User: The target is probable nuclear hormone receptor HR3.

Target sequence: MTQIEIIPCKVCGDKSSGVHYGVITCEGCKGFFRRSQSSVVNYQCPRNKQCVVDRVNRNRCQYCRLQKCLKLGMSRDGE

Starting binder: SREAMILIAQLRQNRENLREARARLAAARAAGGGGSQEQQQVQEEDALDIEFIEQGIRDRERRLRALLQ

Co-folded model of the target and the binder:
């Protein structure tokens, strides 16, 4: 079995800091998801709901960042 | 100890992430300078990500210090 590589943040590809809310994420996406779940949020995509979510673009659209978190299975149950 | 070694590795990665995030925010402010609501909201969210990384570093430093007493 080959050596397993370090797995980057599944949401944005930044350096991961562990498993958070059930998904391997960086500290930034951990904090973002926590903020999105701790209050009523009304994120709106200013474009077409298909924004690129990567390390340099993740904050250009809060809606798409949250949708990617949810699609990957992030949930408060893993807290 | 194993816990101390894990914390040291996590702190190294946290500090690299922080440096890069700060550089991205600084570059965005210098390049844009714009007052659009969208640009301001993006920069505010960047700042919040940075604050969370900073808090994670402080928490891990505290835990490491306690282990090394």
């Amino acid at each position: 079995m080959t050596q397993i590589e370090i797995i980057p943040c599944k949401v944005c590809g930044d350096k991961s800091s562990g498993v958070h809310y059930g998904v391997i994420t960086c500290e930034g996406c951990k904090g973002f998801f926590r903020r999105s779940q701790s209050s009523v949020v009304n994120y709106q995509c200013p474009r077409n709901k298909q924004c690129v979510v990567d390390r340099v673009n993740r904050n250009r659209c809060q809606y798409c960042r949250l949708q990617k978190c949810l699609k990957l299975g992030m949930s408060r149950d893993g807290e | 100890s194993r816990e101390a070694m894990i914390l040291i590795a996590q702190l190294r990665q946290n500090r690299e992430n922080l440096r890069e995030a700060r550089a991205r925010l600084a570059a965005a402010r210098a390049a844009g300078g714009g007052g659009s609501q969208e640009q301001q909201q993006v920069q505010e969210e960047d700042a919040l990500d940075i604050e969370f990384i900073e808090q994670g570093i402080r928490d891990r430093e505290r835990r490491l210090r306690a282990l090394l007493q």

All structures and binding effects here are computed estimates that experiments would have to confirm.

What does p.Phe52Thr do to the binder?

Reply: It is expected to leave affinity about the same. Phe52, on the binder's second helix, lies against target Glu27, Gly31 and Arg34. The smaller threonine keeps only Gly31 but hydrogen-bonds to target Arg35, perhaps an even trade. The starting design remains the template.

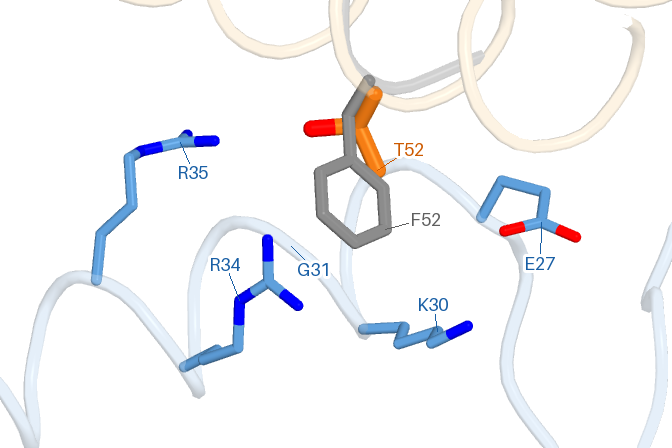
p.Phe52Thr, with the old side chain gray, the new one orange, and target residues including Glu27, Gly31, Arg34 and Arg35 blue. In every panel, a dashed line is a polar contact in that particular model; the text follows the consensus of the predictions, so the two can differ.

User: What about p.Glu45Asp + p.Phe52Met?

Reply: This mutant is expected to enhance affinity and becomes the template. On helix 2, the shorter Asp45 keeps a hydrogen bond to target Gln62, while Met52 covers target Glu27 and Gly31. Binder positions 45 and 49 both lose salt bridges to target Arg35, so the contacts do not readily explain the gain.

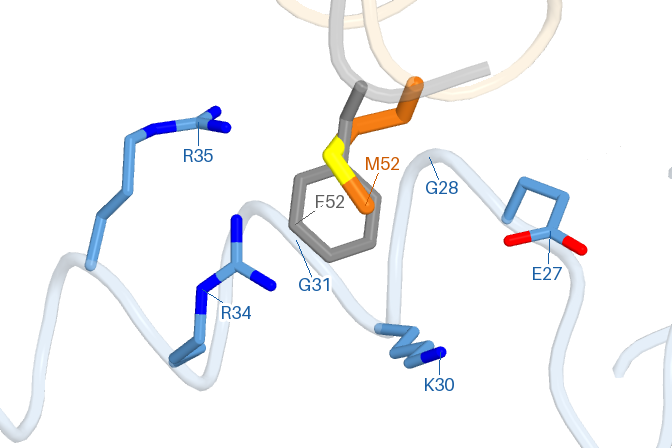
p.Phe52Met beside target Glu27, Gly31 and Arg34.

User: And p.Ile6Glu + p.Glu16Asp?

Reply: Enhanced affinity is expected, and both mutations carry forward. On helix 1, position 6 gives up a glancing contact with target Glu5, while Asp16 brushes target Lys15 and binder Asn17 settles against it. Other contacts disappear, leaving the cause unclear, though extra negative charge may suit this basic target.

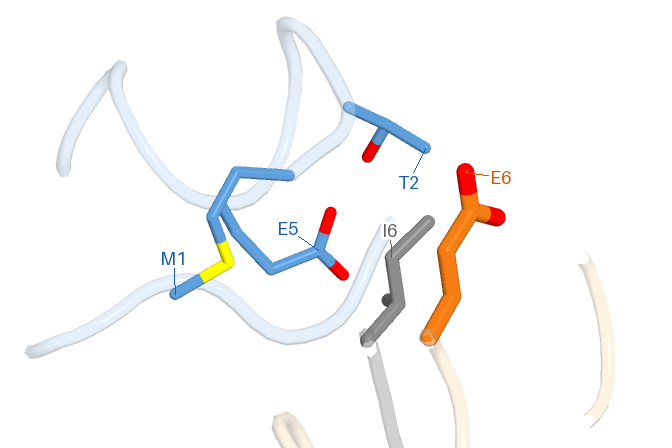
p.Ile6Glu near target Met1, Thr2 and Glu5.

User: How does p.Ser36Gly + p.Met52Phe fare?

Reply: It is expected to reduce affinity greatly. Binder loop residue 36 has no lasting target contact either way. In this template Met52 reaches target Glu27, Gly31 and Arg34, whereas phenylalanine misses Glu27. The rigid ring may fit less well, or glycine may loosen the loop.

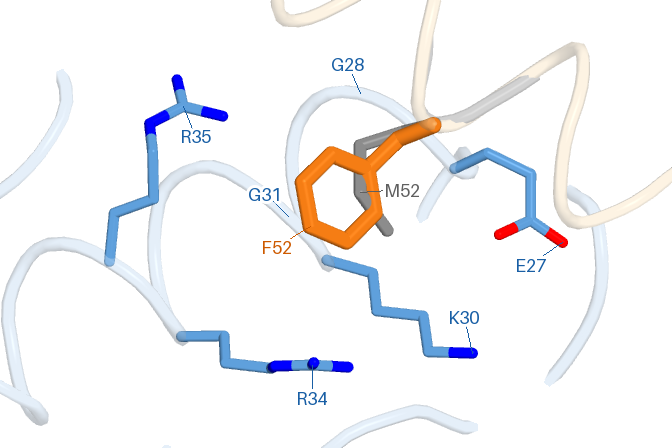
p.Met52Phe with target Glu27, Gly31 and Arg34.

User: What happens with p.Asn17Tyr + p.Met52Leu?

Reply: A large reduction in affinity is expected. Binder Asn17 rests against target Lys15 in the template, and Met52 against the target helix around Gly31. The mutant cannot be placed reliably, so whether tyrosine's bulk or leucine's branching is responsible stays open.

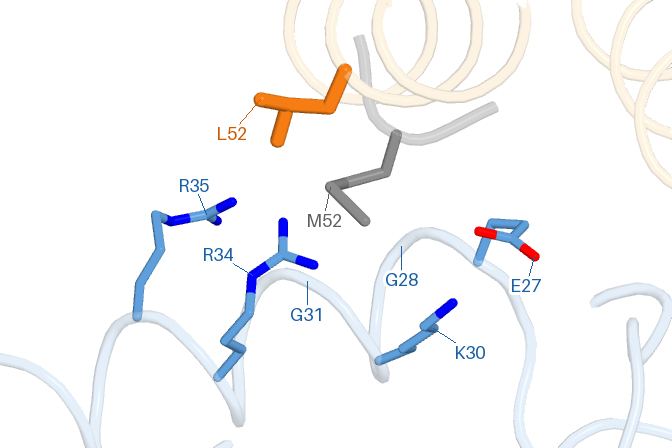
p.Met52Leu near target Glu27, Gly31 and Arg34.

User: And p.Glu6Arg + p.Gln10Met?

Reply: Expected affinity hardly moves, so the template stays. Neither old helix 1 residue holds the target steadily. Arg6 now meets target Met1 and Met10 meets target Glu5, but packing near this possibly mobile chain end seems to add little.

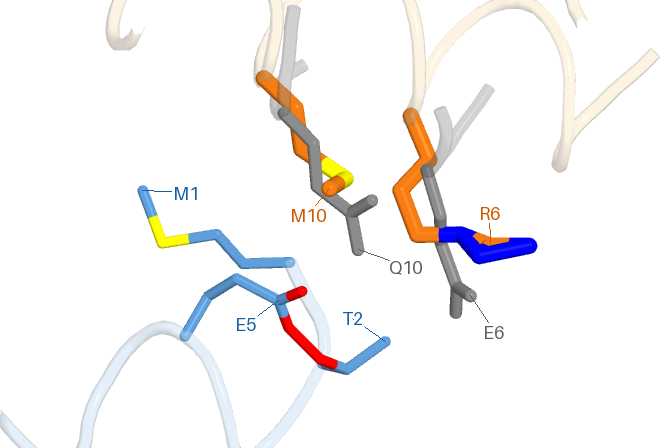
p.Glu6Arg + p.Gln10Met beside target Met1, Thr2 and Glu5.

User: What does p.Gln13Met do?

Reply: No appreciable change in affinity is expected. Gln13, on helix 1, skims target Glu5 and Lys15. Methionine leans more fully on Glu5, but a nonpolar side chain probably has little to offer these charged neighbours.

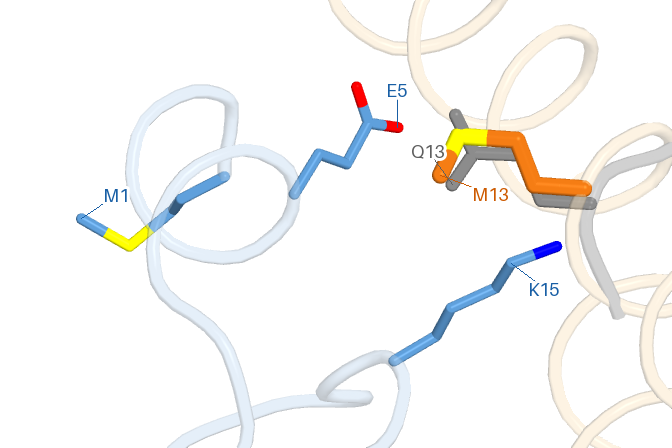
p.Gln13Met with target Met1, Glu5 and Lys15.

User: How about p.Met52Ser + p.Gln55Glu?

Reply: The pair is expected to enhance affinity and joins the template. Ser52 trades methionine's packing for a hydrogen bond to target Arg35. A turn along helix 2, Glu55 converts a faint contact with target Arg34 into a salt bridge, and binder Asp49 regains its bridge to target Arg35. Polar partners plausibly suit these arginines, though neither mutation can be credited alone.

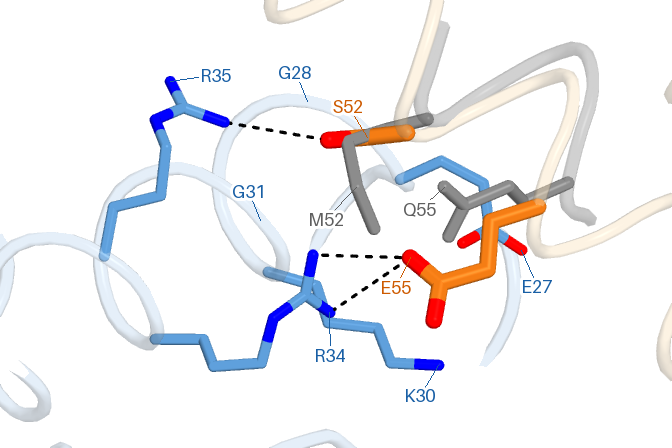
p.Met52Ser + p.Gln55Glu beside target Gly31, Arg34 and Arg35.

User: What about p.Asp45Pro + p.Leu48Phe?

Reply: This is expected to reduce affinity sharply. In the template, Asp45 hydrogen-bonds to target Gln62 and Leu48 lies along target Arg35. The mutant has no dependable bound structure. Proline may disrupt helix 2, and the larger ring could add crowding.

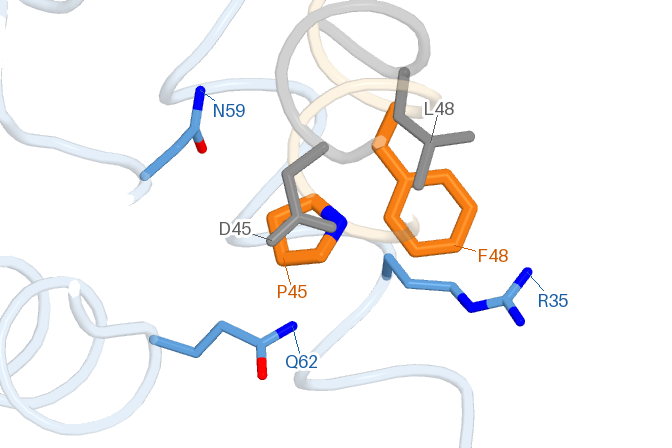
p.Asp45Pro + p.Leu48Phe with target Arg35, Asn59 and Gln62.

User: And p.Gly56Lys?

Reply: Greatly reduced affinity is expected. Gly56, on helix 2, just grazes target Glu27. Lysine could in principle pair with that acid, yet no trustworthy binding arrangement emerges, suggesting too little room for a long side chain.

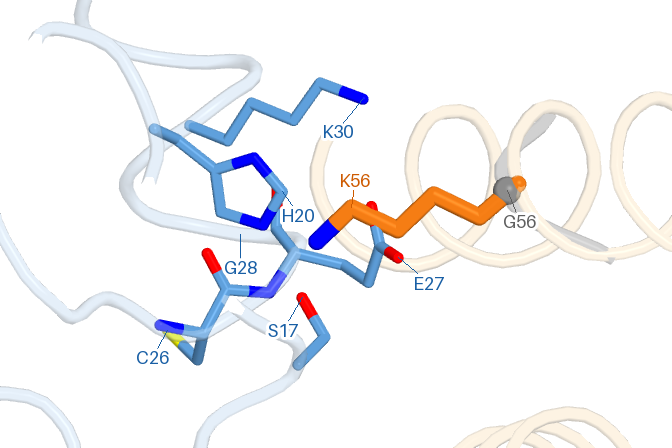
p.Gly56Lys laid onto the template's pose, near target His20, Cys26 and Glu27.

User: What comes of p.Ser52Thr + p.Arg63Gln?

Reply: The mutant is expected to reduce affinity substantially. Thr52 sits against target Glu27 and Gly31 without serine's hydrogen bond to target Arg35. Binder position 63, late in helix 2, has no persistent contact either way, so the lost bond is the likelier, though unproven, cause.

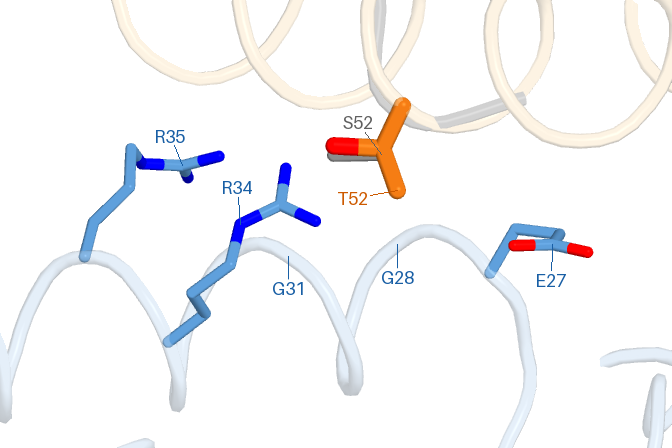
p.Ser52Thr beside target Glu27, Gly31 and Arg35.

User: How does p.Asn14Asp + p.Asn17Gln compare?

Reply: Affinity is expected to stay level, and neither mutation is kept. On helix 1, position 14 loses a marginal contact with target Glu27, while the longer Gln17 hydrogen-bonds to target Asp14 and the Lys15 backbone. These bonds may merely replace ones made with water.

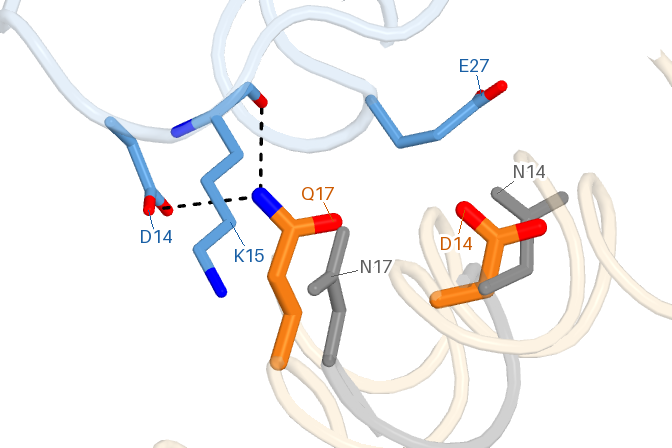
p.Asn14Asp + p.Asn17Gln with target Asp14, Lys15 and Glu27.

User: And p.Glu38Arg + p.Ser52Ala?

Reply: Together they are expected to reduce affinity markedly. Reversing the charge at position 38, early in helix 2, removes a salt bridge to target Arg47. Ala52 touches target Glu27 but has no hydroxyl for target Arg35. Either loss could matter.

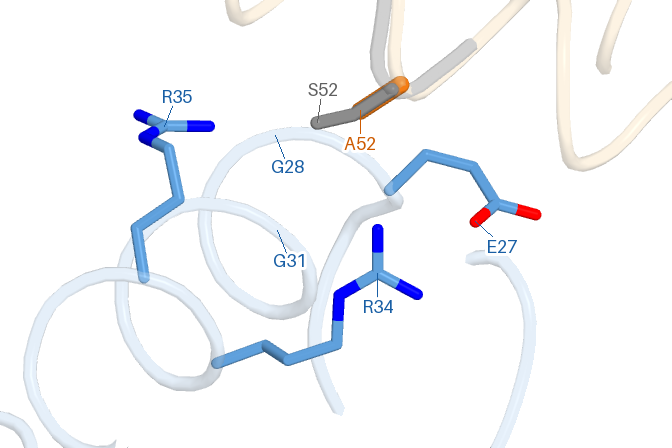
p.Ser52Ala near target Glu27 and Arg35.

User: What does p.Asp46Asn + p.Asp49Ala do?

Reply: A steep reduction in affinity is expected. Asp49, midway along helix 2, bridges target Arg35, Arg58 and Arg65, and both binder aspartates hydrogen-bond to target Asn59. The neutral replacements lose these interactions and the binder shifts, suggesting that this basic patch needs negative charge to anchor it.

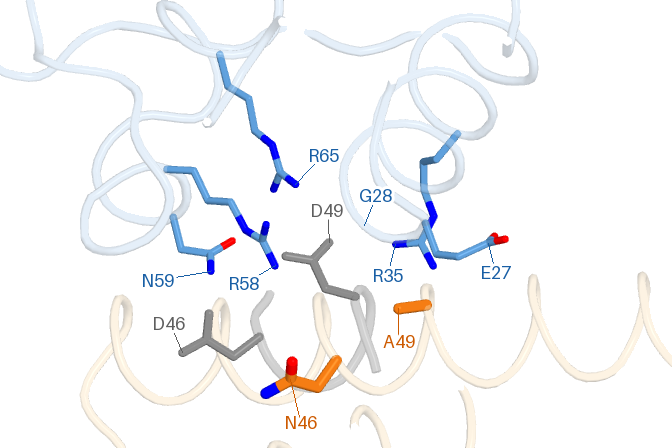
p.Asp46Asn + p.Asp49Ala with target Arg35, Arg58, Asn59 and Arg65.

User: What about p.Glu20Arg + p.Ser52Thr?

Reply: It is expected to reduce affinity strongly. Glu20, on helix 1, pairs with target Lys15. Arginine pairs with target Asp14 instead, but brings positive charge close to target Lys15 and Arg55. Thr52 again lacks the bond to target Arg35, so both mutations may contribute.

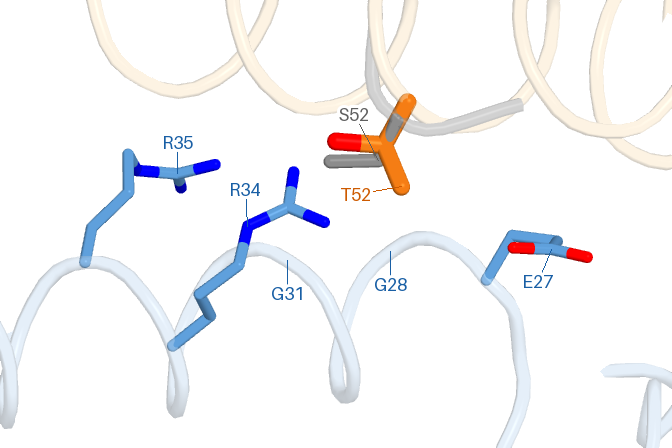
p.Ser52Thr with target Glu27, Gly31 and Arg35.

User: And p.Gln13Asn?

Reply: This mutation is expected to enhance affinity greatly and enters the template. Gln13 hydrogen-bonds to the backbone of target Ser16. Asparagine, one methylene shorter, keeps that bond, adds one to the target's Glu5 backbone and nestles against its Lys15. Binder Ala9, Gln10 and Asp16 also gain contact with target Glu5, Ser17 and Lys15, respectively. The shorter amide seems to let helix 1 sit more snugly.

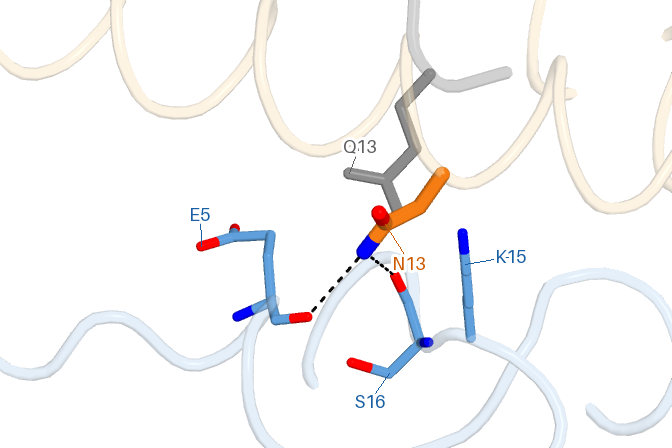
p.Gln13Asn beside target Glu5, Lys15 and Ser16.

User: How does p.Arg2Ile + p.Asp49Leu fare?

Reply: Severely reduced affinity is expected, and the mutant's placement is uncertain. Binder Arg2, on helix 1, has no stable target contact, whereas Asp49 engages target Arg35, Arg58 and Arg65. Leucine cannot balance their charge, which is probably the main problem.

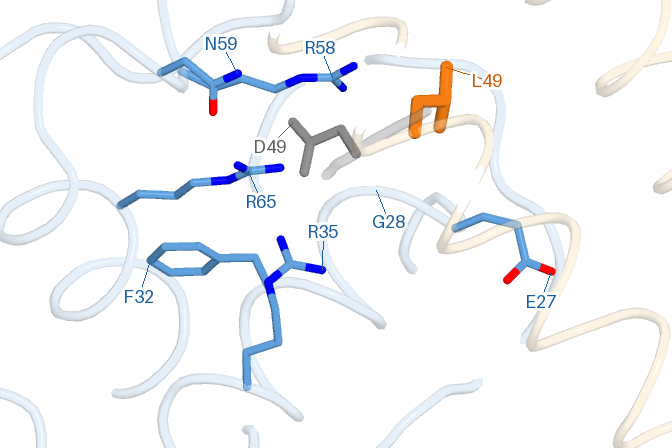
p.Asp49Leu near target Arg35, Arg58, Asn59 and Arg65.

User: What happens with p.Asn13His + p.Asp46Ala?

Reply: They are expected to reduce affinity by a wide margin. His13 loses asparagine's bonds to the target backbone and only brushes target Lys15, while nearby helix 1 packing falls away. Ala46 touches target Asn59 but no longer hydrogen-bonds to it. The cost could come from either helix.

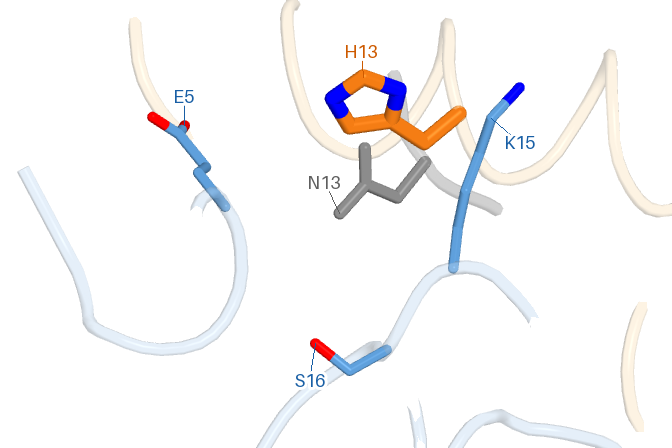
p.Asn13His with target Glu5, Lys15 and Ser16.

User: And p.Ser52Thr + p.Gly56Ser?

Reply: This mutant is expected to reduce affinity greatly. Ser56 gains a hydrogen bond to target Glu27, but Thr52 forfeits the one to target Arg35, and binder Ala9 and Gln10 release target Glu5. Added bulk on helix 2 may unsettle the fit.

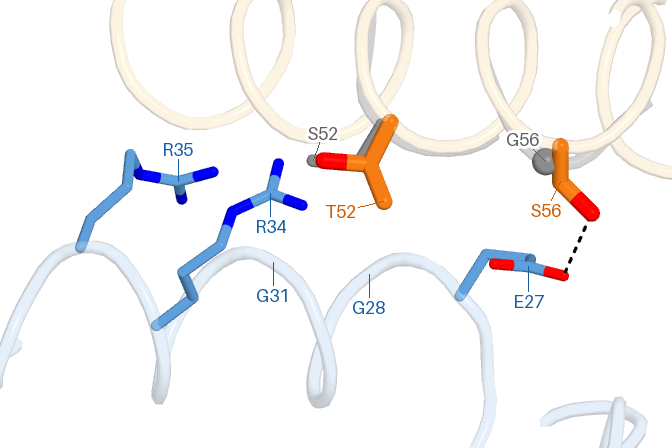
p.Ser52Thr + p.Gly56Ser beside target Glu27, Gly31 and Arg35.

User: Which design ranks highest, and what does this target want?

Reply: The top design carries p.Ile6Glu + p.Gln13Asn + p.Glu16Asp + p.Glu45Asp + p.Phe52Ser + p.Gln55Glu. This combination is expected to enhance affinity greatly over the start, and its interface is modelled with confidence.

Its sequence: SREAMELIAQLRNNRDNLREARARLAAARAAGGGGSQEQQQVQEDDALDIESIEEGIRDRERRLRALLQ

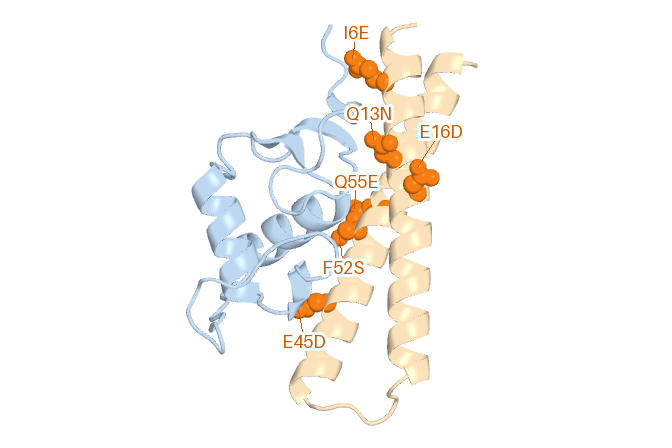
The whole final complex, with the target pale blue, the binder pale orange and side chains that differ from the start as orange spheres.

The predictions favor an acidic helix 2 facing the target's arginines. Binder Asp49 sits among target Arg35, Arg58 and Arg65, supported by Asp46 at target Asn59, Asp45 at target Gln62, Glu38 at target Arg47 and Glu55 at target Arg34. Alongside these, they favor a small hydroxyl, serine, at binder position 52 and glycine at 56. On helix 1, the clearest preference is Asn13, a short amide that bonds to the target's backbone.

The predictions disfavor lysine at binder position 56. With less certainty, because the mutations come in pairs, they also disfavor nonpolar residues at 49, proline at 45, arginine at 20 or 38, histidine at 13, and threonine or alanine in place of Ser52. Extra packing near the target's N-terminus brings little predicted benefit by itself.